# Nanobody substitutions against a HigA family antidote protein

The starting design is a 121-residue nanobody, modelled with its CDRs and part of its framework against helices and loops of a bacterial addiction module antidote protein of the HigA family.

Target: MRLPTHRAPTSPGEMLKEEFLEPFELTQAELSRRMRVTPRVVNEICQGKRAITPRTAILLSDVLGTQPDFWLHCRLKWDLWHEYKRMKRKIA

Starting nanobody: QVQLVESGGGSVQAGGSLRLSCAASGYITIIGLSAWFRQAPGKGDERVAVIFSRNGDANYADSVKGRFTISQDNAKNTVYLQMNSLKPEDTALYYCASRIQLRDGGVYINWGQGTQVTVSS

Modelled complex:
């Protein structure tokens, strides 16, 4: 089993901002309009204040051209890394 | 490995038209988000157009609205830029970028090397 690295994986919000929005010069407003969600939904995802649900993962994938489960895998890696770190702190 | 290769550049008189192509090669599952950028001599990059892969919606820079059209042919893994009513200020190196998902599930941004467009007055 590969253990988590010393560095956290890329968060879903960081992935969205740095690998999709910034390189293509897309605004959060532009993305939210195409997803048919409020700009608050996109903003909170980017800030890490909102988890990506299966529904929003599908909406993101339809607009950005990813596989439907790509975003859920990003969330899974992020959540597992932080939970492993949290559990290690309580044990130690 | 995926390569993006631009073609269709060249020299044209003002008012003319050119059609640029950006073809992806290799074993890919999905071409996702795609865009055309341009770099004029001594200037920074400008996003000319972006296409959202599923429904073909597009956004354009104000400087090219009504004159340029981005499109995508998923069967050919190719993104196009139709440039009409060309002006000397459109002279630039035009290059494409695409967000590509490979068969192994990896998602990567790929950049082409560019094709020169020169518009003389």
């Amino acid at each position: 089993m590969r253990l988590p690295t010393h560095r956290a994986p890329t968060s879903p919000g960081e992935m969205l901002k740095e690998e999709f929005l910034e390189p293509f010069e897309l605004t959060q407003a532009e993305l939210s309009r195409r997803m048919r969600v409020t700009p608050r939904v996109v903003n909170e995802i980017c800030q890490g204040k909102r988890a990506i649900t299966p529904r929003t993962a599908i909406l993101l994938s339809d607009v950005l051209g990813t596989q439907p489960d790509f975003w859920l895998h990003c969330r899974l890696k992020w959540d597992l890394w932080h939970e492993y770190k949290r559990m290690k702190r309580k044990i130690a | 490995q995926v390569q993006l290769v631009e073609s269709g550049g060249g020299s044209v008189q003002a008012g003319g038209s050119l059609r640029l192509s950006c073809a992806a090669s290799g074993y890919i599952t999905i071409i996702g988000l795609s865009a055309w950028f341009r770099q004029a001599p001594g200037k920074g990059d400008e996003r000319v157009a972006v296409i959202f892969s599923r429904n073909g919606d597009a956004n354009y820079a104000d400087s090219v609205k009504g004159r340029f059209t981005i499109s995508q042919d998923n069967a050919k893994n190719t993104v196009y830029l139709q440039m009409n009513s060309l002006k000397p200020e459109d002279t630039a190196l035009y290059y494409c970028a695409s967000r590509i998902q490979l068969r192994d599930g990896g998602v990567y941004i790929n950049w082409g090397q560019g094709t020169q467009v020169t518009v003389s007055s």

Numbering is sequential along each chain and follows no antibody scheme. The nanobody's Leu33, Ala35, Ala97, Arg99 and Ile109 gather around target Phe24, while its Phe52 lies against target Leu26, Arg34 and Val63. Salt bridges join nanobody Arg99, Arg47 and Asp57 to target Glu19, Glu30 and Arg34, respectively.

Binding was never measured, so every structure and outcome here is a computed prediction. Each trial makes substitutions in the incumbent, the best nanobody so far, and is compared with it.

## Trial 1: Thr29 to Leu, Arg54 to Gln, Gln101 to Tyr

The calculation strongly disfavors this set and finds no reliable pose for it. In the incumbent, Arg54 rests against target Asp62, Gln101 grazes target Thr66 and Gln67, and Thr29 has no lasting contact. Glutamine removes a positive charge beside an acid and tyrosine adds bulk at the rim, but their effects cannot be separated.

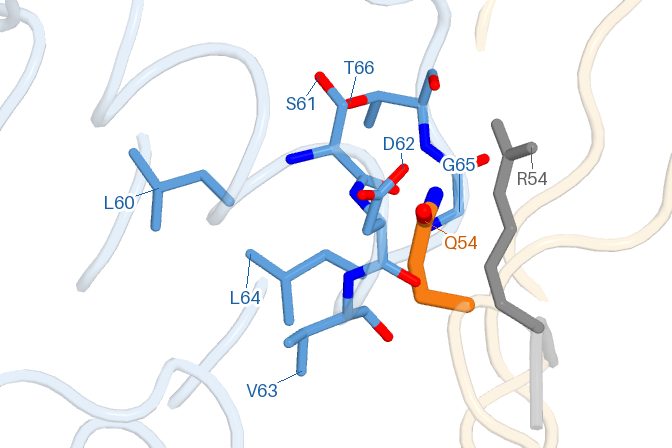
Arg54 to Gln near target Asp62, with the variant laid onto the earlier pose; old side chains are gray, new ones orange and target residues blue. In every panel, a dashed line is a polar contact in that particular model; only those that persist from model to model count as bonds in the text.

## Trial 2: Val107 to Leu

Leucine at this CDR3 position is favored by the calculation and joins the incumbent. Valine touches target Phe70, whereas leucine also reaches target Phe20. The extra carbon probably lets it cover more of this aromatic surface.

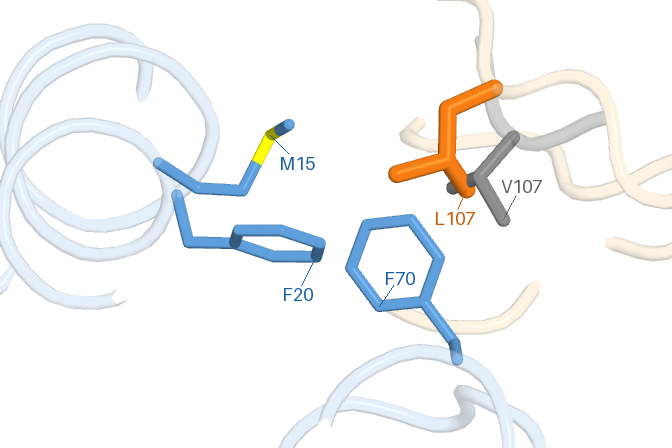
Val107 to Leu, with target Met15, Phe20 and Phe70.

## Trial 3: Ala97 to Gly

The calculation is indifferent to glycine here, so Ala97 stays. Either residue only brushes target Phe24, suggesting that the methyl group contributes little.

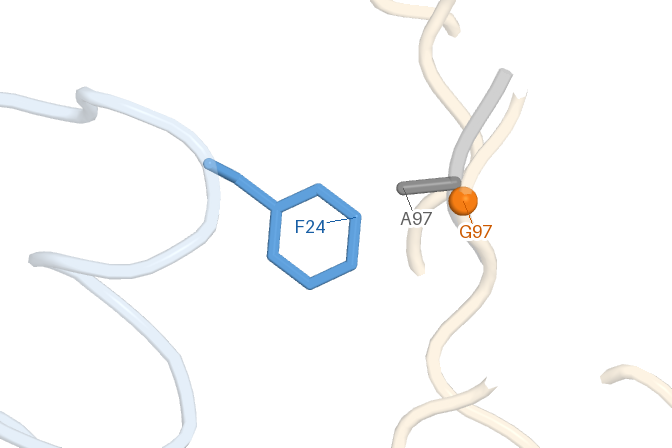
Ala97 to Gly beside target Phe24.

## Trial 4: Ser34 to Tyr, Phe52 to Asp, Arg54 to Lys

Together these are strongly disfavored, and the complex can no longer be modelled with confidence. Nanobody Ser34 only skims target Phe24, and lysine keeps the charge that Arg54 uses to pair with target Asp62. Phe52 to Asp is the harshest change chemically, since it puts a carboxylate against target Leu26 and Val63, though it is not tested alone.

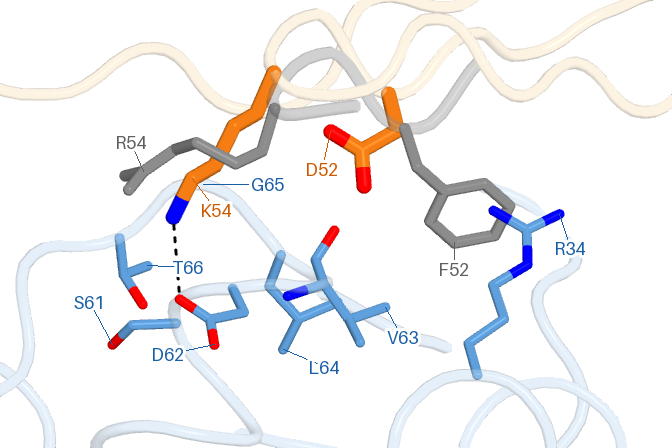
Arg54 to Lys and Phe52 to Asp, with target Arg34, Asp62 and Val63.

## Trial 5: Ser34 to Asp, Asp57 to Gln, Ala58 to Asp, Asn59 to His

This combination is disfavored by the calculation. Gln57 still touches target Arg34 but cannot form the aspartate's salt bridge. His59 leans on target Glu30 without the hydrogen bonds that Asn59 makes to target Glu30 and Arg34. Position 58 keeps its backbone hydrogen bond, and nanobody Asp34 has no stable contact. The thinner polar network may account for the decline.

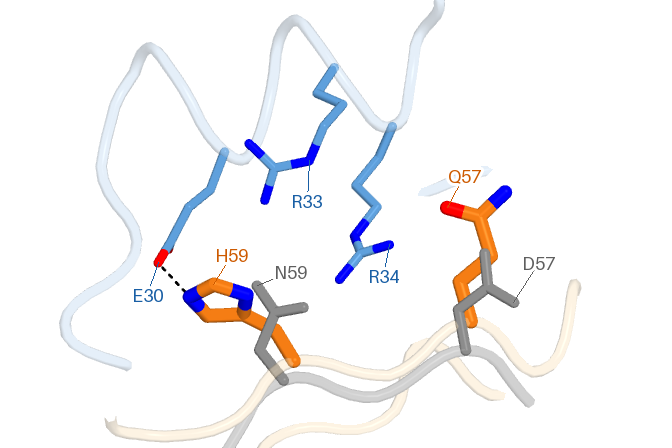
Asn59 to His and Asp57 to Gln, with target Glu30, Arg33 and Arg34.

## Trial 6: Ala35 to Leu

Leucine at 35 is strongly disfavored, leaving no trustworthy pose. Ala35 sits directly against target Phe24, so a larger side chain probably takes up room that the ring needs.

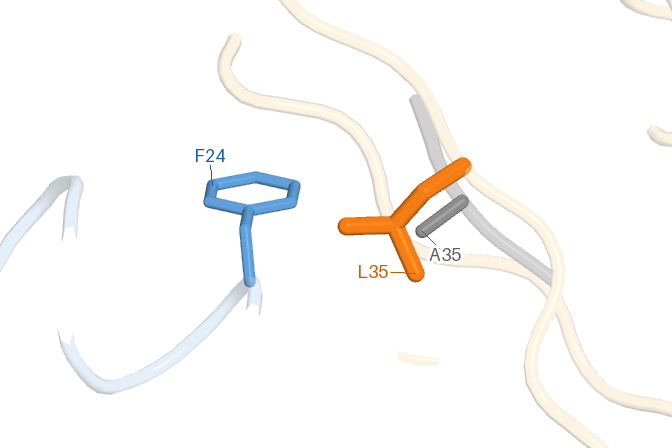
Ala35 to Leu beside target Phe24.

## Trial 7: Phe52 to Ile

The calculation strongly disfavors isoleucine in this CDR2 position and cannot settle on a complex. Phe52 spans target Leu26, Arg34 and Val63. Isoleucine is also hydrophobic, so the likely requirement is the reach and flat face of the ring, which the earlier aspartate lacks too.

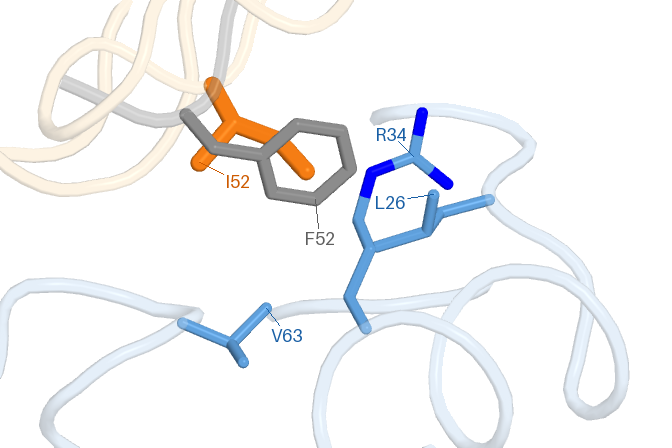
Phe52 to Ile, with target Leu26, Arg34 and Val63.

## Trial 8: Leu33 to Arg

Arginine in place of this CDR1 leucine is strongly disfavored, and the pose becomes uncertain. Leu33 lies against target Phe24 in a nonpolar patch, where a charged group would probably be costly to bury.

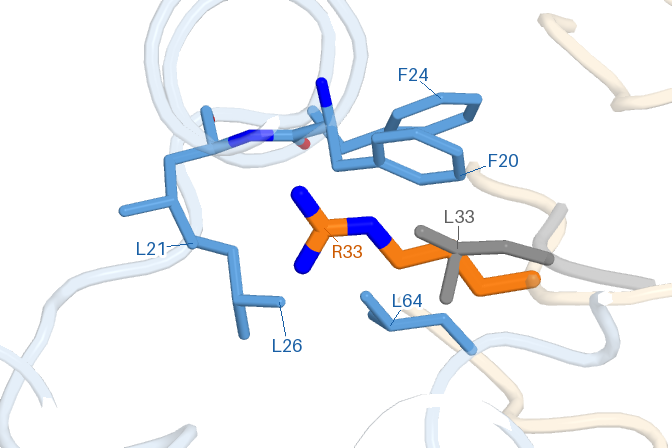
Leu33 to Arg laid onto the earlier pose, with target Phe20, Phe24, Leu26 and Leu64.

## Trial 9: Gly32 to Tyr, Asp57 to Glu, Arg99 to His

The trio is strongly disfavored by the calculation, with no dependable placement. Arg99 forms a salt bridge and a backbone hydrogen bond with target Glu19 while lying along target Phe20 and Phe24. Histidine is shorter and mostly neutral, so it is unlikely to do both jobs. Tyr32 could also crowd target Leu64 and Gly65, and Glu57 lengthens the partner of target Arg34, so the cause remains open.

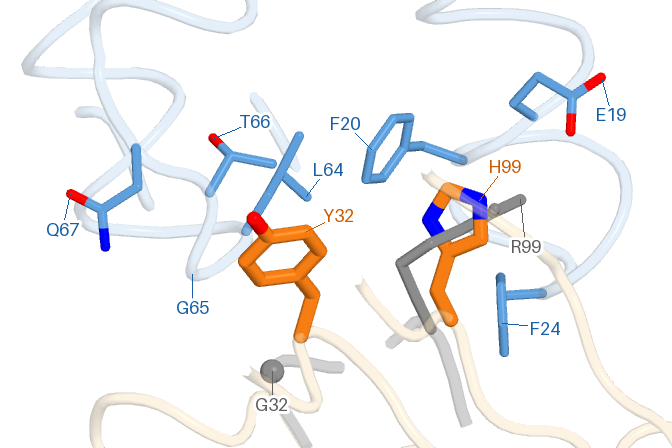
Arg99 to His and Gly32 to Tyr, with target Glu19, Phe20, Phe24, Leu64 and Gly65.

## Trial 10: Ile109 to Leu

The calculation favors leucine, which is carried forward. Both isomers contact target Pro23 and Phe24, and elsewhere nanobody Leu33 gains a contact with target Leu64. Moving the branch point may let the surfaces settle together better, although the contacts at 109 do not explain the gain.

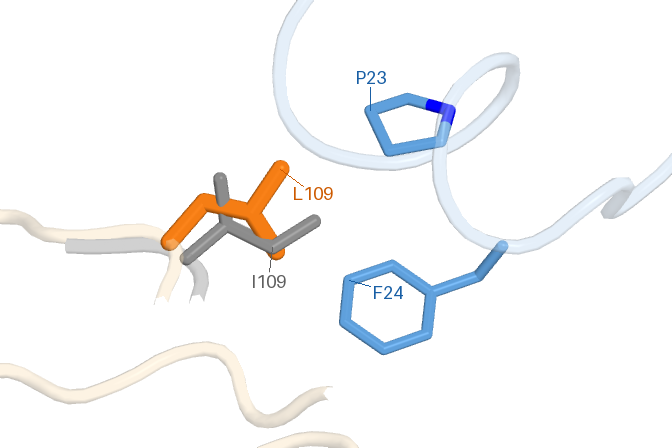
Ile109 to Leu, with target Pro23 and Phe24.

## Trial 11: Ile30 to Arg, Asn55 to Thr, Asp57 to Gly

Favored by the calculation, these all enter the incumbent. Arg30 hydrogen-bonds to the backbone of target Gly65, which isoleucine only grazes, and Thr55 makes a new contact with target Asp62. Gly57 gives up the salt bridge to target Arg34, so that pairing appears dispensable.

Nearby, the Ala58 backbone hydrogen-bonds to target Arg34 and nanobody Arg47 pairs with target Glu30, while Leu33 and Leu107 slip away from target Leu64 and Phe20, respectively. No single substitution can take the credit.

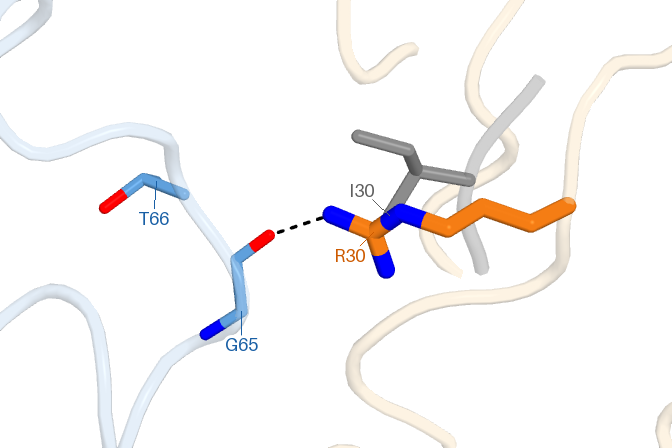
Ile30 to Arg near target Gly65 and Thr66, with the old binder laid onto the new pose.

## Trial 12: Leu33 to Val, Ser34 to Tyr, Ala35 to Phe

This CDR1 set is strongly disfavored and yields no credible complex. All of these positions border target Phe24. Valine shortens a contacting side chain, while the aromatics add bulk. Crowding at 35 would fit the result with leucine there, but the other substitutions may contribute.

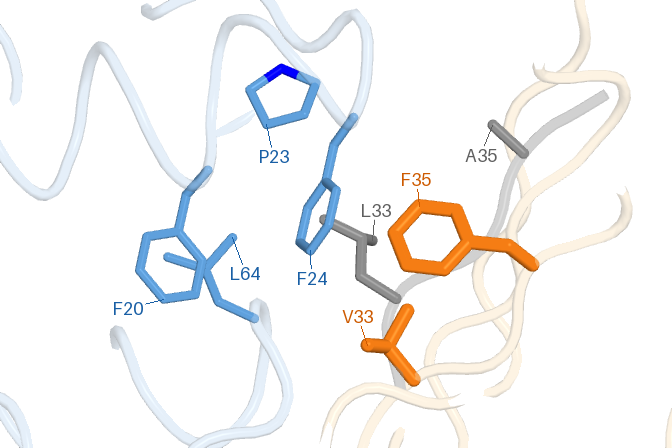
Leu33 to Val and Ala35 to Phe, with target Phe20, Pro23, Phe24 and Leu64.

## Trial 13: Leu33 to Asn, Arg54 to Tyr, Arg99 to Leu

The calculation strongly disfavors the group, and the docking is unresolved. Asn33 brings a polar amide to target Phe24. Tyr54 cannot keep the salt bridge to target Asp62, nor Leu99 the one to target Glu19. Any of these could matter.

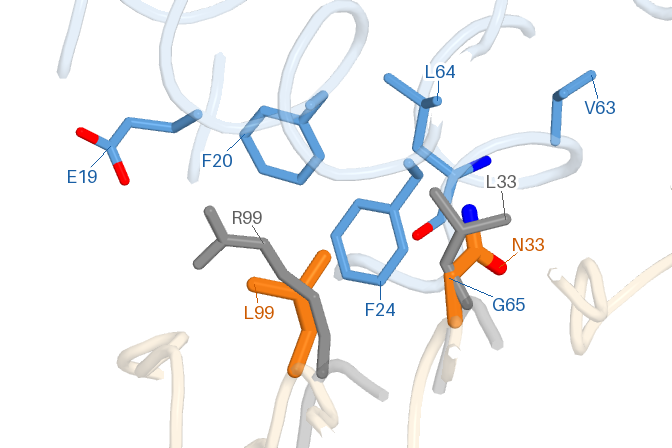
Arg99 to Leu and Leu33 to Asn, with target Glu19, Phe20, Phe24 and Leu64.

## Trial 14: Arg30 to Gln, Ala35 to Phe, Ala58 to Thr

These substitutions are strongly disfavored, with no convincing pose. In the incumbent, Arg30 hydrogen-bonds to target Gly65, and Ala58 binds target Arg34 through backbone atoms that threonine retains. Phe35 is the leading suspect, because enlarging that alanine beside target Phe24 is disfavored even alone.

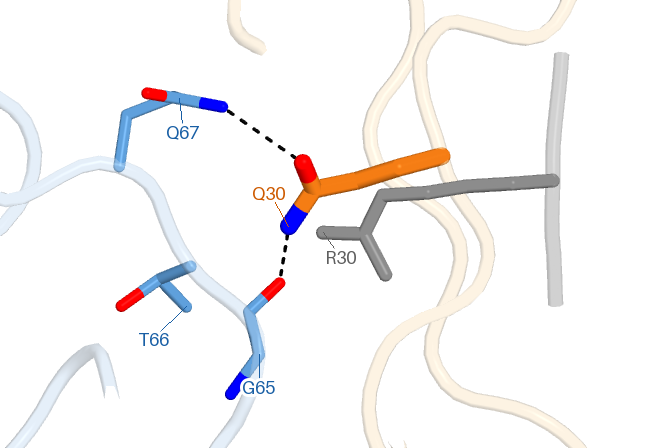
Arg30 to Gln, with target Gly65, Thr66 and Gln67.

## Trial 15: Ser34 to Arg

Arginine at nanobody position 34 is disfavored by the calculation. Like serine, it makes only glancing contact with target Phe24. Nanobody Arg30 trades its hydrogen bond to target Gly65 for contacts with Thr66 and Gln67, and Leu33 regains target Leu64. This suggests a shift in CDR1 but does not clearly explain the decline.

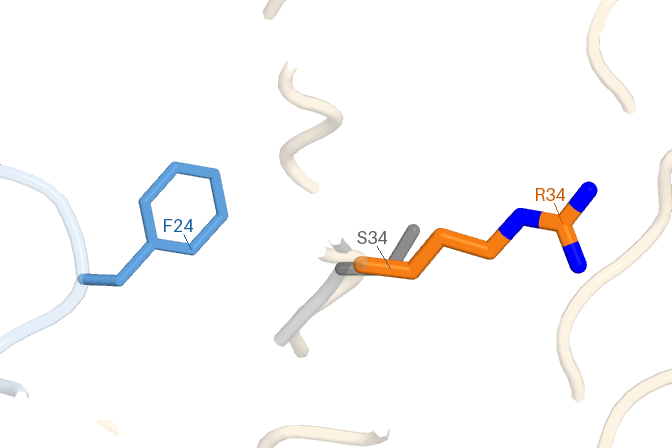
Nanobody Ser34 to Arg beside target Phe24.

## Trial 16: Arg30 to Gly

Glycine at 30 is neither favored nor disfavored, and the incumbent keeps Arg30. The hydrogen bond to target Gly65 disappears, but nanobody Arg54 takes over that role and Trp111 meets target Pro23. Arg30 therefore looks replaceable, which cautions against crediting it for trial 11.

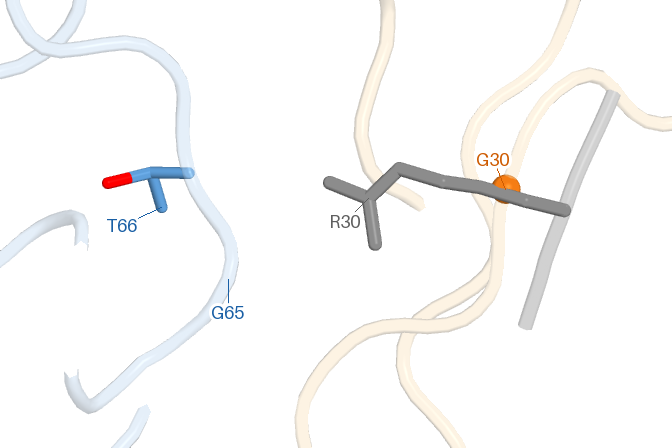
Arg30 to Gly, with target Gly65 and Thr66.

## Trial 17: Gly32 to Ser, Ser34 to Arg, Arg54 to Ala, Gln101 to Ile

The calculation favors this set, which becomes the incumbent. Ser32 adds a hydrogen bond to the backbone of target Leu64. Ile101 lies against target Phe20 and Thr66, where glutamine only brushes Gln67, and nanobody Leu33 extends to target Phe20 and Leu26.

Ala54 loses the salt bridge to target Asp62. In the framework, Arg47 loses its pairing with target Glu30 but regains a backbone hydrogen bond to Phe24, and Phe37 lets go of target Phe24 and Glu25. Better nonpolar coverage and backbone bonding plausibly outweigh the losses. Nanobody Arg34, disfavored alone, still only skims target Phe24 and may simply be carried by the others.

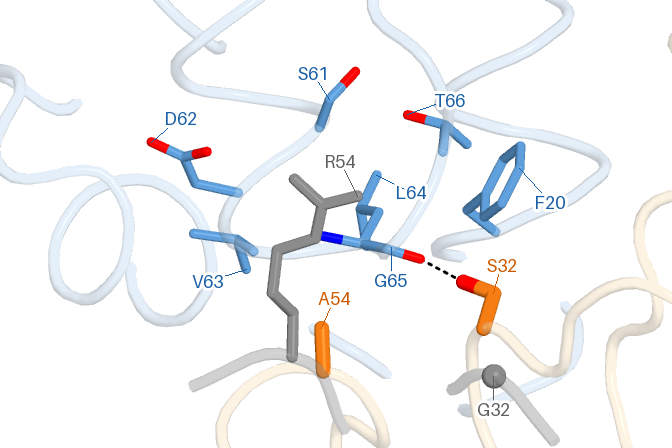
Arg54 to Ala and Gly32 to Ser, with target Phe20, Asp62, Val63, Leu64 and Gly65.

## Trial 18: Ala97 to Thr, Arg99 to Trp, Leu107 to Tyr

This CDR3 set is strongly disfavored by the calculation, which cannot place the nanobody reliably. Trp99 removes the charge that pairs with target Glu19. Tyr107 puts a larger ring where leucine fits against target Met15, Glu19, Phe20 and Phe70, and Thr97 adds bulk near target Phe24. Lost charge and crowding are both plausible causes.

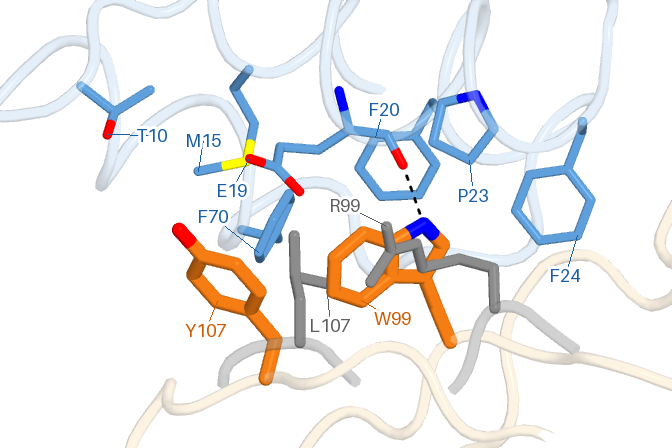
Arg99 to Trp and Leu107 to Tyr, with target Met15, Glu19, Phe20, Phe24 and Phe70.

## The resulting design

The best design comes from trial 17. It has a confidently modelled interface and is strongly favored over the start. It carries Ile30 to Arg, Gly32 to Ser, Ser34 to Arg, Arg54 to Ala, Asn55 to Thr, Asp57 to Gly, Gln101 to Ile, Val107 to Leu and Ile109 to Leu.

Final nanobody: QVQLVESGGGSVQAGGSLRLSCAASGYITRISLRAWFRQAPGKGDERVAVIFSATGGANYADSVKGRFTISQDNAKNTVYLQMNSLKPEDTALYYCASRIILRDGGLYLNWGQGTQVTVSS

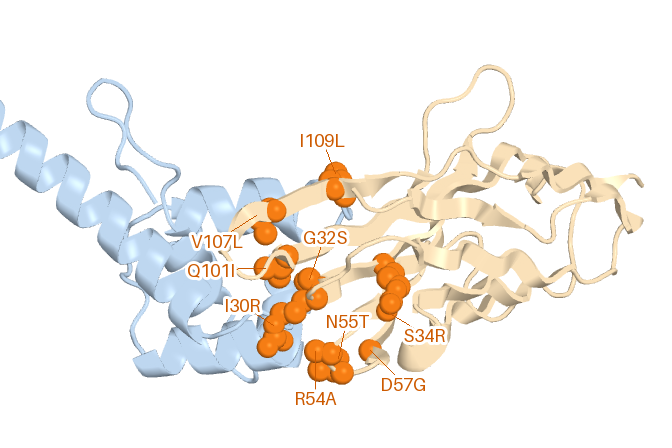
The final complex, with the target pale blue, the binder pale orange and side chains that differ from the start as orange spheres.

## What this target wants from a binder

The predictions favor close nonpolar coverage of target Phe20, Phe24 and Leu26. On the nanobody, that means leucine at 33, 107 and 109, a small alanine at 35, and an aromatic ring at 52 reaching toward target Val63 and Leu64. Ile101 fits this pattern, although it is never tested alone.

Around that core, the favored designs keep nanobody Arg99 paired with target Glu19, Asn59 hydrogen-bonded to target Glu30 and Arg34, and Arg47 bonded to the target backbone at Phe24 and Glu25. Every variant lacking Arg99 is strongly disfavored, though each has other substitutions too. Ser32 adds a backbone bond at target Leu64, while the side chain at 30 and the salt bridges from 54 and 57 appear expendable.

The clearest things to avoid, according to the calculation, are bulk at nanobody position 35, a positive charge at 33 and loss of the ring at 52.